Mutations in a nanobody designed against a bacterial peptidyl-prolyl cis-trans isomerase

The target is a bacterial peptidyl-prolyl cis-trans isomerase, with the sequence: MKKHIFLTALFALIFSLFSHATNVILHTNQGDIVIELDEKNAPISSQNFLQYSQSGFYNGTIFHRVIDGFMIQGGGFSSGMQKKTTHDPIKNEANNGLKNIAGSVAMARTADPHSATSQFFINLVDNTFLNHTAETEQGWGYAVFGKVVEGMDIVNKIAKVQTGRQGFHRDVPK

The starting nanobody, numbered sequentially along its chain, is: QVQLVESGGGLVQAEGSLRLSCLVSGDVSLVFFMGWYRQAPGKQREFVARINSDGSTLYADSVRGRFTISKDNSKKTLYLQMGSLQPEDTAVYYCRLVSLTTYWGQGTQVTVSS

Folding the sequences together gives this model.
């Protein structure tokens, strides 16, 4: 009788030992932001982000587009607003069921749904109008591939900065 | 080239009403949301209301229940119906359109007298 209950609990513990997630730490001048990648539901976007992270591509990049009450976007420009050279675009995974809720991390792109490369954004609020609704230009949405698990206070601090332009200094000769 | 032109501001007594309009000219793909912001003298520009592309709305706590945002897509016009106006609502009101880029209007003055 009691042996069956013990064995059921042991199986539940074994399942939890096979679960893992990859975390990426963004070291910013405002503090650290820890992003947990959803490699199961967004394998292409997660691997793309991880490859840029591991190669040092994001080092020295800025959050070049900050809109309080919406999102912060980075990963494409250095502090001098130099656009960095990227690999080929990846396909849009926004049809994966992950939603653009507060704290989620998604791929930025052009109007072409399959144009994401290195740029990403962190949702500051629930942005349901960014979610996938159809495989059309208007309906593809934006592919969530992770979430902030530590440092959302740092994300919110960055969102208060109205300074995407203050990262530019036109007068510095080199 | 996209332009936003606000109108409907003016002087109104406390507890009065005004309706602001924002006309959008030019072509914009992928509109995420439109909204209203305001800036009182000596203060930073602050959020008032927005309407998302799916029609959902969001209001600042200070205006909830008094202001209503709406849009008329056929007229390419965003509206802000302002009721129960108070002197604290005195500001320049700005229309904003957020797509892949951000557009701002030039603003319209609202002055609420006591």
């Amino acid at each position: 009788m009691k042996k069956h209950i013990f064995l059921t609990a042991l199986f539940a513990l074994i399942f939890s030992l096979f679960s893992h997630a990859t975390n990426v730490i963004l070291h910013t001048n405002q503090g650290d932001i820890v992003i947990e990648l959803d490699e199961k539901n967004a394998p292409i976007s997660s691997q793309n982000f991880l490859q840029y992270s591991q190669s040092g591509f994001y080092n020295g990049t800025i959050f070049h587009r900050v809109i309080d009450g919406f999102m912060i976007q980075g990963g494409g420009f250095s502090s001098g607003m130099q656009k960095k050279t990227t690999h080929d675009p990846i396909k849009n995974e926004a049809n994966n069921g992950l939603k653009n809720i507060a704290g989620s991390v998604a791929m930025a792109r052009t109007a072409d749904p399959h144009s994401a490369t290195s740029q990403f954004f962190i949702n500051l609020v629930d942005n349901t109008f960014l979610n996938h609704t159809a495989e059309t230009e208007q309906g593809w949405g934006y592919a969530v591939f992770g979430k902030v698990v530590e440092g959302m206070d740092i994300v919110n601090k960055i969102a208060k900065v109205q300074t995407g332009r203050q990262g530019f200094h036109r007068d510095v000769p080199k | 080239q996209v332009q936003l032109v606000e109108s409907g501001g003016g002087l109104v007594q406390a507890e009065g009403s005004l309706r602001l309009s924002c006309l959008v000219s030019g072509d914009v793909s992928l509109v995420f949301f439109m909204g209203w912001y305001r800036q009182a003298p000596g203060k930073q520009r602050e959020f008032v209301a927005r309407i998302n592309s799916d029609g959902s709305t969001l209001y600042a706590d200070s205006v909830r229940g008094r202001f209503t945002i709406s849009k008329d897509n056929s007229k390419k016009t965003l509206y802000l119906q302002m009721g129960s106006l108070q002197p604290e609502d005195t500001a320049v009101y700005y229309c904003r359109l957020v797509s892949l880029t951000t557009y701002w209007g030039q603003g319209t003055q609202v002055t609420v007298s006591s």

All structures and effects on binding are computed, not measured, and reflect how a predicted interface was rated.

1. The mutant F32Y, S99N ranks far worse than the starting design. In that design, Phe32 of CDR1 lies against a hydrophobic patch formed by the target's Phe70, Phe129, Leu130 and Tyr142, while Ser99 of CDR3 makes a backbone hydrogen bond to the target's Arg65. An added hydroxyl might suit the patch poorly, but the mutant has no reliably predicted binding mode in which to check this.

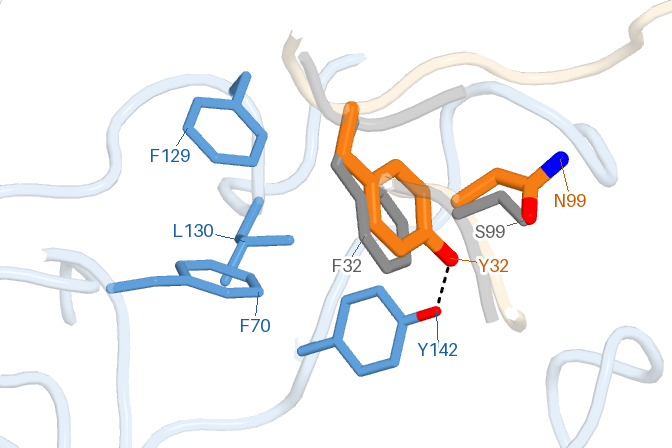
F32Y and S99N near the target's Phe70, Phe129, Leu130 and Tyr142, with old side chains in gray, new ones in orange and target residues in blue. Throughout, dashed lines are the polar contacts of just the one model drawn; the text follows the consensus of the predictions, so the two can differ.

2. With L30Y and N52W, the nanobody is predicted to bind much more weakly than the starting design. Leu30 of CDR1 originally rests on the target's Ala111 and Gln138, and Asn52 of CDR2 on its Phe129. Both replacements are bulkier, so crowding is plausible, although the complex is too uncertain to show it.

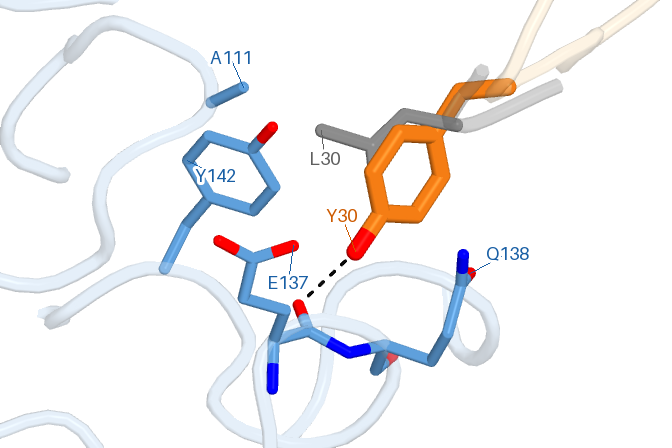
L30Y with the target's Ala111, Glu137, Gln138 and Tyr142.

3. The CDR3 mutant R96M, T102L scores below the starting design. Position 96 only grazes the target's Ile67 with either side chain. Leu102 packs against Ile67 but gives up the hydrogen bond from Thr102 to the target's Arg65. The nanobody shifts, bringing framework residues Tyr37 and Phe47 onto the target's Asp68, while Phe32 leaves the target's Phe70 and Ser99 loses its bond to Arg65. Losing polar partners for that arginine may be part of the cost.

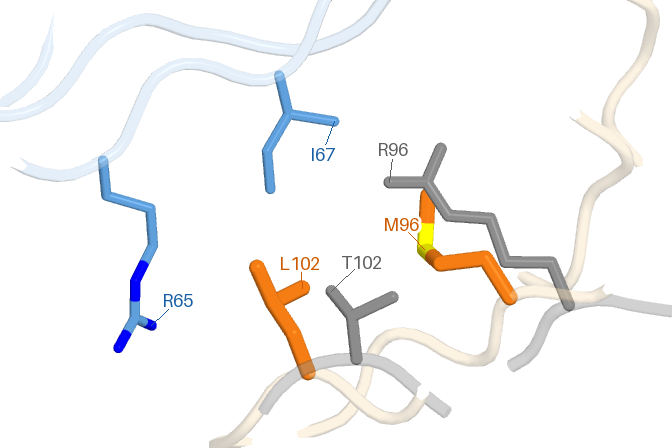
T102L and R96M beside the target's Arg65 and Ile67.

4. Combining V31I and T102D gives a mutant that ranks better than the starting design. Position 31 in CDR1 has no consistent contact before or after. Asp102 loses the threonine's hydrogen bond to the target's Arg65 and sits near the like charge of the target's Asp171, so the contacts do not explain the gain. Attraction to Arg65 is conceivable, though no salt bridge appears in this model. Both mutations are carried forward in the best design so far.

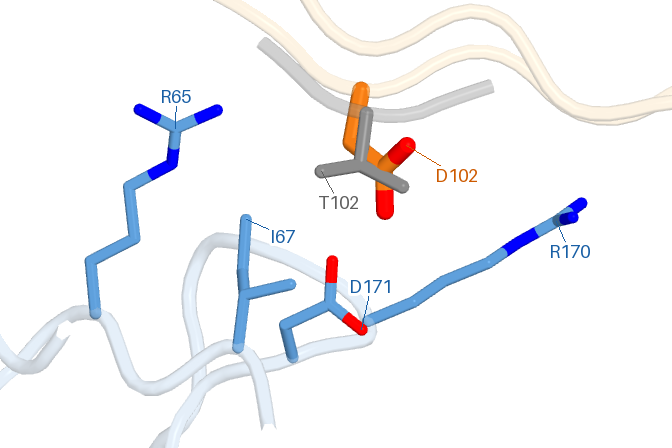
T102D among the target's Arg65, Ile67, Arg170 and Asp171.

5. The mutant F32M, L58Y scores about level with the best design so far. Met32 keeps the target's Phe70 and Tyr142 but no longer reaches Phe129 or Leu130. In CDR2, Tyr58 meets the target's Val125, where leucine had no lasting contact. The nanobody repositions, with Tyr37 gaining a hydrogen bond to the backbone of the target's Asp68 and CDR1 losing contacts with the target's Gln138. Gains and losses may cancel, and the mutant is not kept.

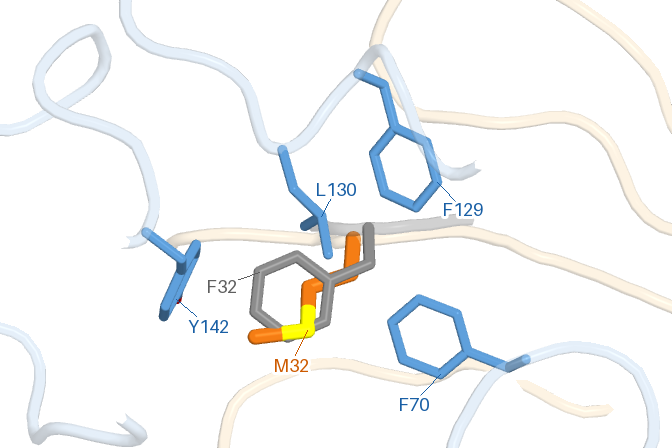
F32M with the target's Phe70, Phe129, Leu130 and Tyr142.

6. Pairing L30D with F32M is expected to give a stronger binder than the best design so far. Asp30 leaves the target's Gln138 and only brushes Ala111, while Met32 again lies on the target's Phe70 and Tyr142. As the nanobody shifts, Tyr37 hydrogen bonds to the backbone of the target's Asp68, and Phe47 both packs on that residue and bonds to it through the backbone. Hydrogen bonds from Ser29 and Asp54 of the nanobody are lost. Smaller CDR1 side chains may let the framework settle against the Asp68 loop. Comparison with mutant 5 hints that Asp30 helps, but position 58 also differs. Both mutations are carried forward.

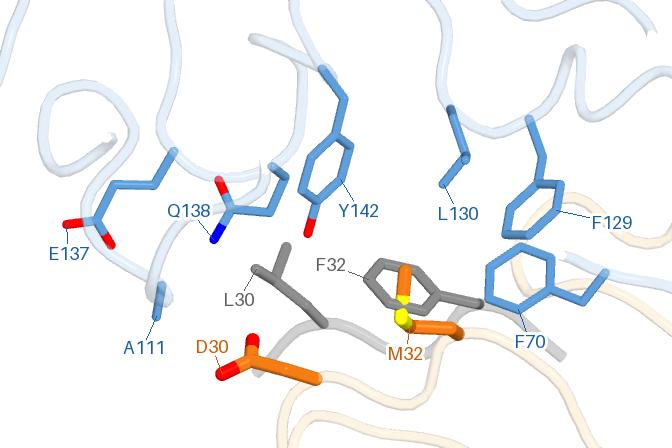
F32M and L30D with the target's Phe70, Ala111, Phe129, Gln138 and Tyr142.

7. The CDR2 mutant N52M, S53V falls far below the best design so far in the ranking. Met52 still touches the target's Phe129, but Val53 loses the serine's slight contact with it. Met32 also leaves the target's Tyr142, and Asp54 leaves Phe129. Replacing small polar residues with hydrophobic ones may disturb how this loop sits, even beside an aromatic partner.

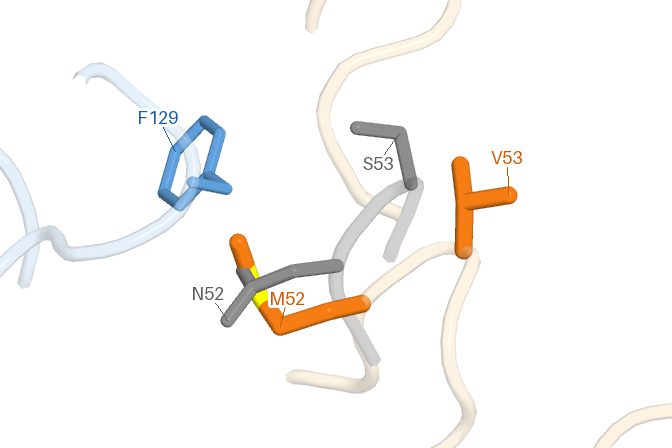
N52M and S53V beside the target's Phe129.

8. M32L together with F33M is predicted to bind more weakly than the best design so far. Leu32 retains the target's Tyr142 but loses Phe70, while Met33 retains Phe70 but loses the Ile67 contact made by Phe33. CDR1 thus covers less of the target's hydrophobic strand residues, and a new backbone hydrogen bond between the nanobody's Arg45 and the target's Gln162 apparently does not compensate.

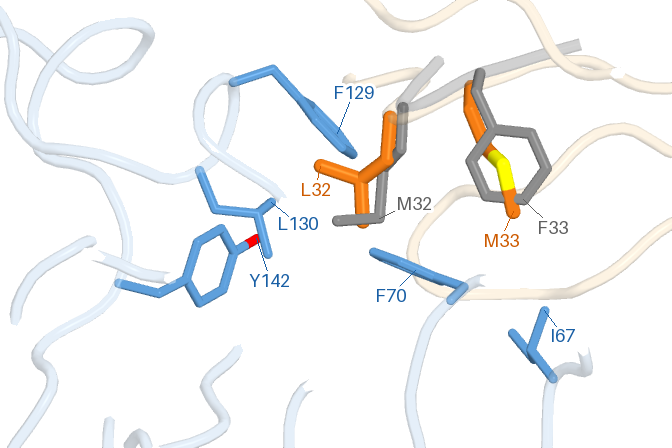
M32L and F33M with the target's Ile67, Phe70, Phe129 and Tyr142.

9. The mutant S53F, R96L scores above the best design so far. Where Ser53 hardly reached the target's Phe129, Phe53 packs against both Phe129 and Gln138. Met32 and Phe33 also gain contact with Phe129, although Met32 leaves the target's Phe70. Leu96 touches the target's Ile67 less than the arginine did. The hydrophobic cluster around Phe129 could explain the gain, as could removing a positive charge in the vicinity of the target's Arg65. Both mutations are carried forward.

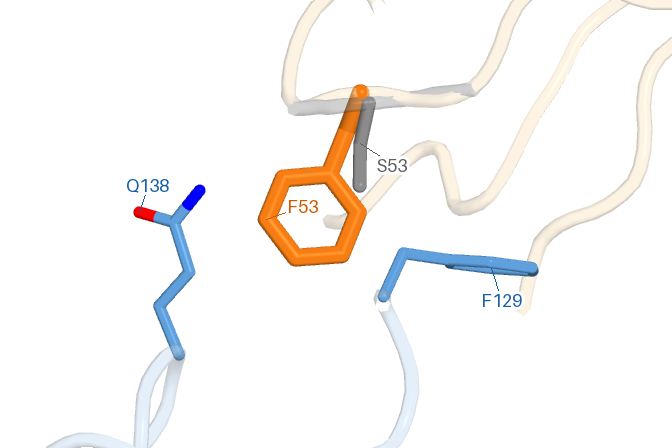
S53F with the target's Phe129 and Gln138.

10. With M32H and N52D, the ranking is essentially unchanged from the best design so far. His32 stays on the target's Phe129 but loses Tyr142, and Asp52, similar in shape to asparagine, preserves its own Phe129 contact. The framework trades some contacts with the target's Asp68 for others with Ile67, Val161 and Thr163. Both substitutions seem tolerated, but neither is kept.

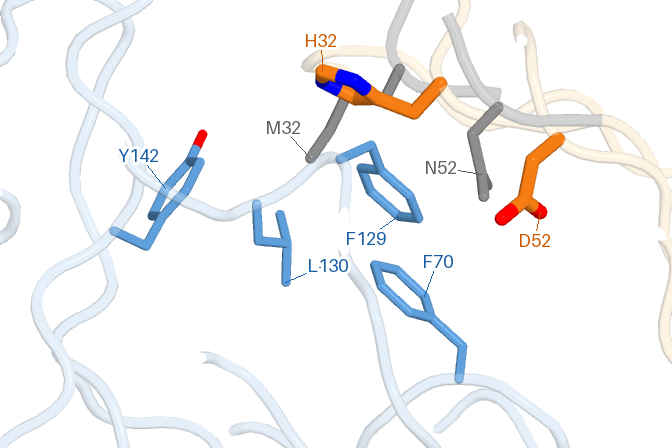
M32H and N52D near the target's Phe70, Phe129, Leu130 and Tyr142.

11. A much weaker binder than the best design so far is expected from F33D and F53A. Asp33 remains against the target's Phe129 but loses Phe70, and Ala53 no longer reaches either Phe129 or Gln138. The nanobody moves, with Met32 leaving the target's Tyr142 and the framework loosening from Asp68. Removing these rings while placing a carboxylate against a hydrophobic surface probably undermines the cluster.

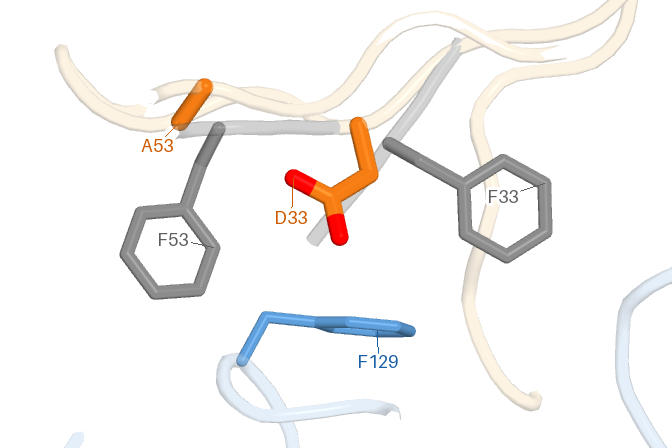
F33D and F53A near the target's Phe129, with the old binder laid onto the new pose.

12. The mutant F33N, S99A ranks far worse than the best design so far. It replaces the ring that rests on the target's Phe70 and Phe129, along with a serine that by now only skims the target's Arg65. No dependable complex is predicted. Loss of Phe33 would fit mutants 8 and 11, but Ser99 also changes in mutant 1, so either position could be responsible.

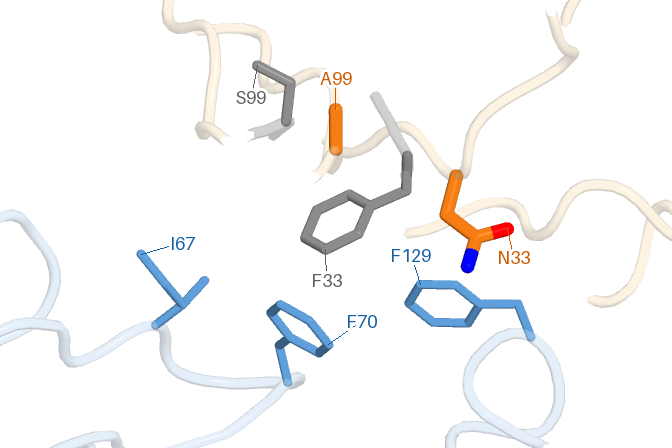
F33N and S99A with the target's Ile67, Phe70 and Phe129.

13. Introducing R50F and L100P is predicted to weaken binding greatly relative to the best design so far. Arg50 of CDR2 hydrogen bonds to the target's Gly69 backbone and to Asn127. Phenylalanine can do neither and instead lies on the target's Phe129, which Phe53 leaves. In CDR3, Pro100 loses the leucine's packing on the target's Thr110 and Ala111, and proline may also constrain the loop. A polar anchor and a hydrophobic one disappear together.

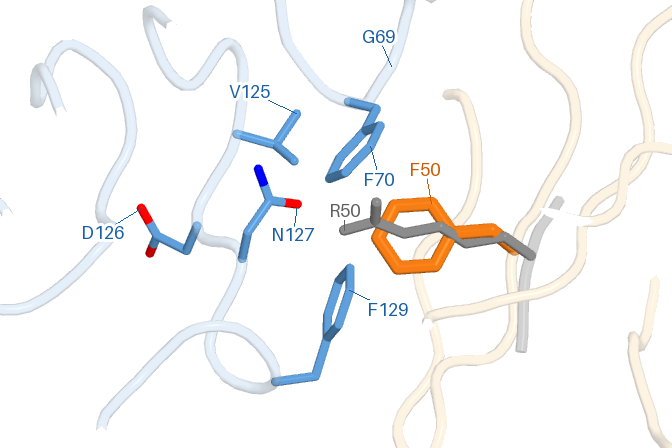
R50F with the target's Gly69, Phe70, Asn127 and Phe129.

14. The mutant M32F, F53S, which restores the starting residues at these positions, ranks about the same as the best design so far. Phe32 keeps the target's Phe129 and Tyr142 and adds Leu130, whereas Ser53 leaves Gln138 and scarcely meets Phe129. Phe53 is therefore dispensable in this setting, perhaps because a ring at position 32 makes up for it. The mutant is not kept.

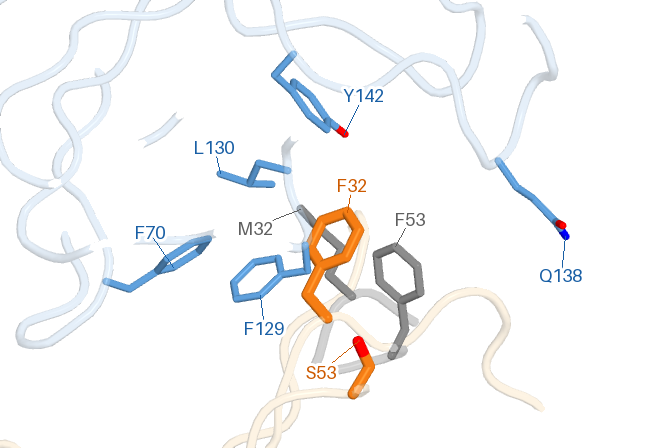
M32F and F53S with the target's Phe70, Phe129, Leu130, Gln138 and Tyr142.

15. R50Y combined with L100D scores far below the best design so far. Tyr50 keeps a hydrogen bond to the target's Asn127 but loses the one to the Gly69 backbone. Asp100 makes no stable contact where leucine covered the target's Thr110 and Ala111. As in mutant 13, the nanobody's Phe47 loses its backbone bond to the target's Asp68. Retaining Asn127 is evidently insufficient, though the roles of positions 50 and 100 cannot be separated.

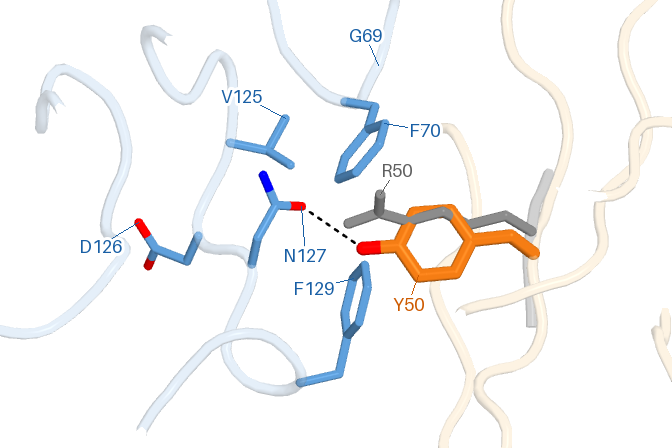
R50Y with the target's Gly69, Phe70, Asn127 and Phe129.

The best design overall is mutant 9, which carries L30D, V31I, F32M, S53F, R96L and T102D. It ranks far better than the starting design, and its interface is predicted with confidence. Its sequence is: QVQLVESGGGLVQAEGSLRLSCLVSGDVSDIMFMGWYRQAPGKQREFVARINFDGSTLYADSVRGRFTISKDNSKKTLYLQMGSLQPEDTAVYYCLLVSLTDYWGQGTQVTVSS

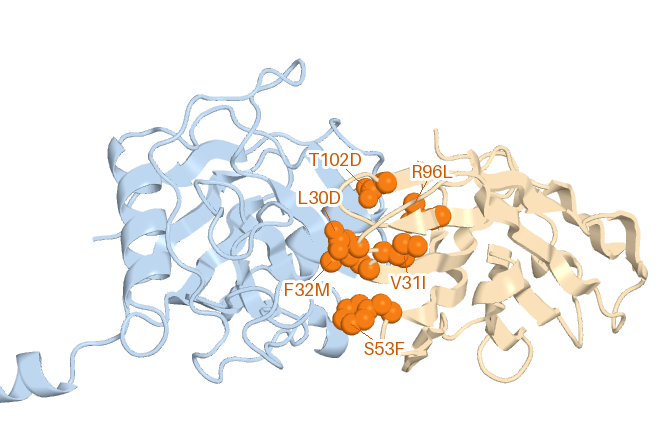
The whole final complex, with the target in pale blue, the nanobody in pale orange and side chains that differ from the start as orange spheres.

The predictions favor a binder that covers the target's Phe70, Phe129 and Tyr142 with hydrophobic side chains, although every inference here rests on paired mutations. On the nanobody, phenylalanine is preferred at position 33, and methionine or phenylalanine suits position 32. Phenylalanine at 53 extends the cluster, but serine serves when position 32 is phenylalanine. Position 52 does best with a small polar residue, asparagine or aspartate.

Around this patch, the favored design uses Arg50 to hydrogen bond to the target's Gly69 and Asn127, Tyr37 and Phe47 to hold the target's Asp68 loop, and Leu100 to cover the target's Thr110 and Ala111. The nanobody's Asp102 forms a salt bridge with the target's Arg65 in the final model, and aspartate at position 30 is compatible with this arrangement. The predictions advise against polar residues at 33, large hydrophobic residues at 52, and replacing Arg50 and Leu100 together. They also suggest leaving Ser99 in place, since neither mutant that alters it yields a reliable complex.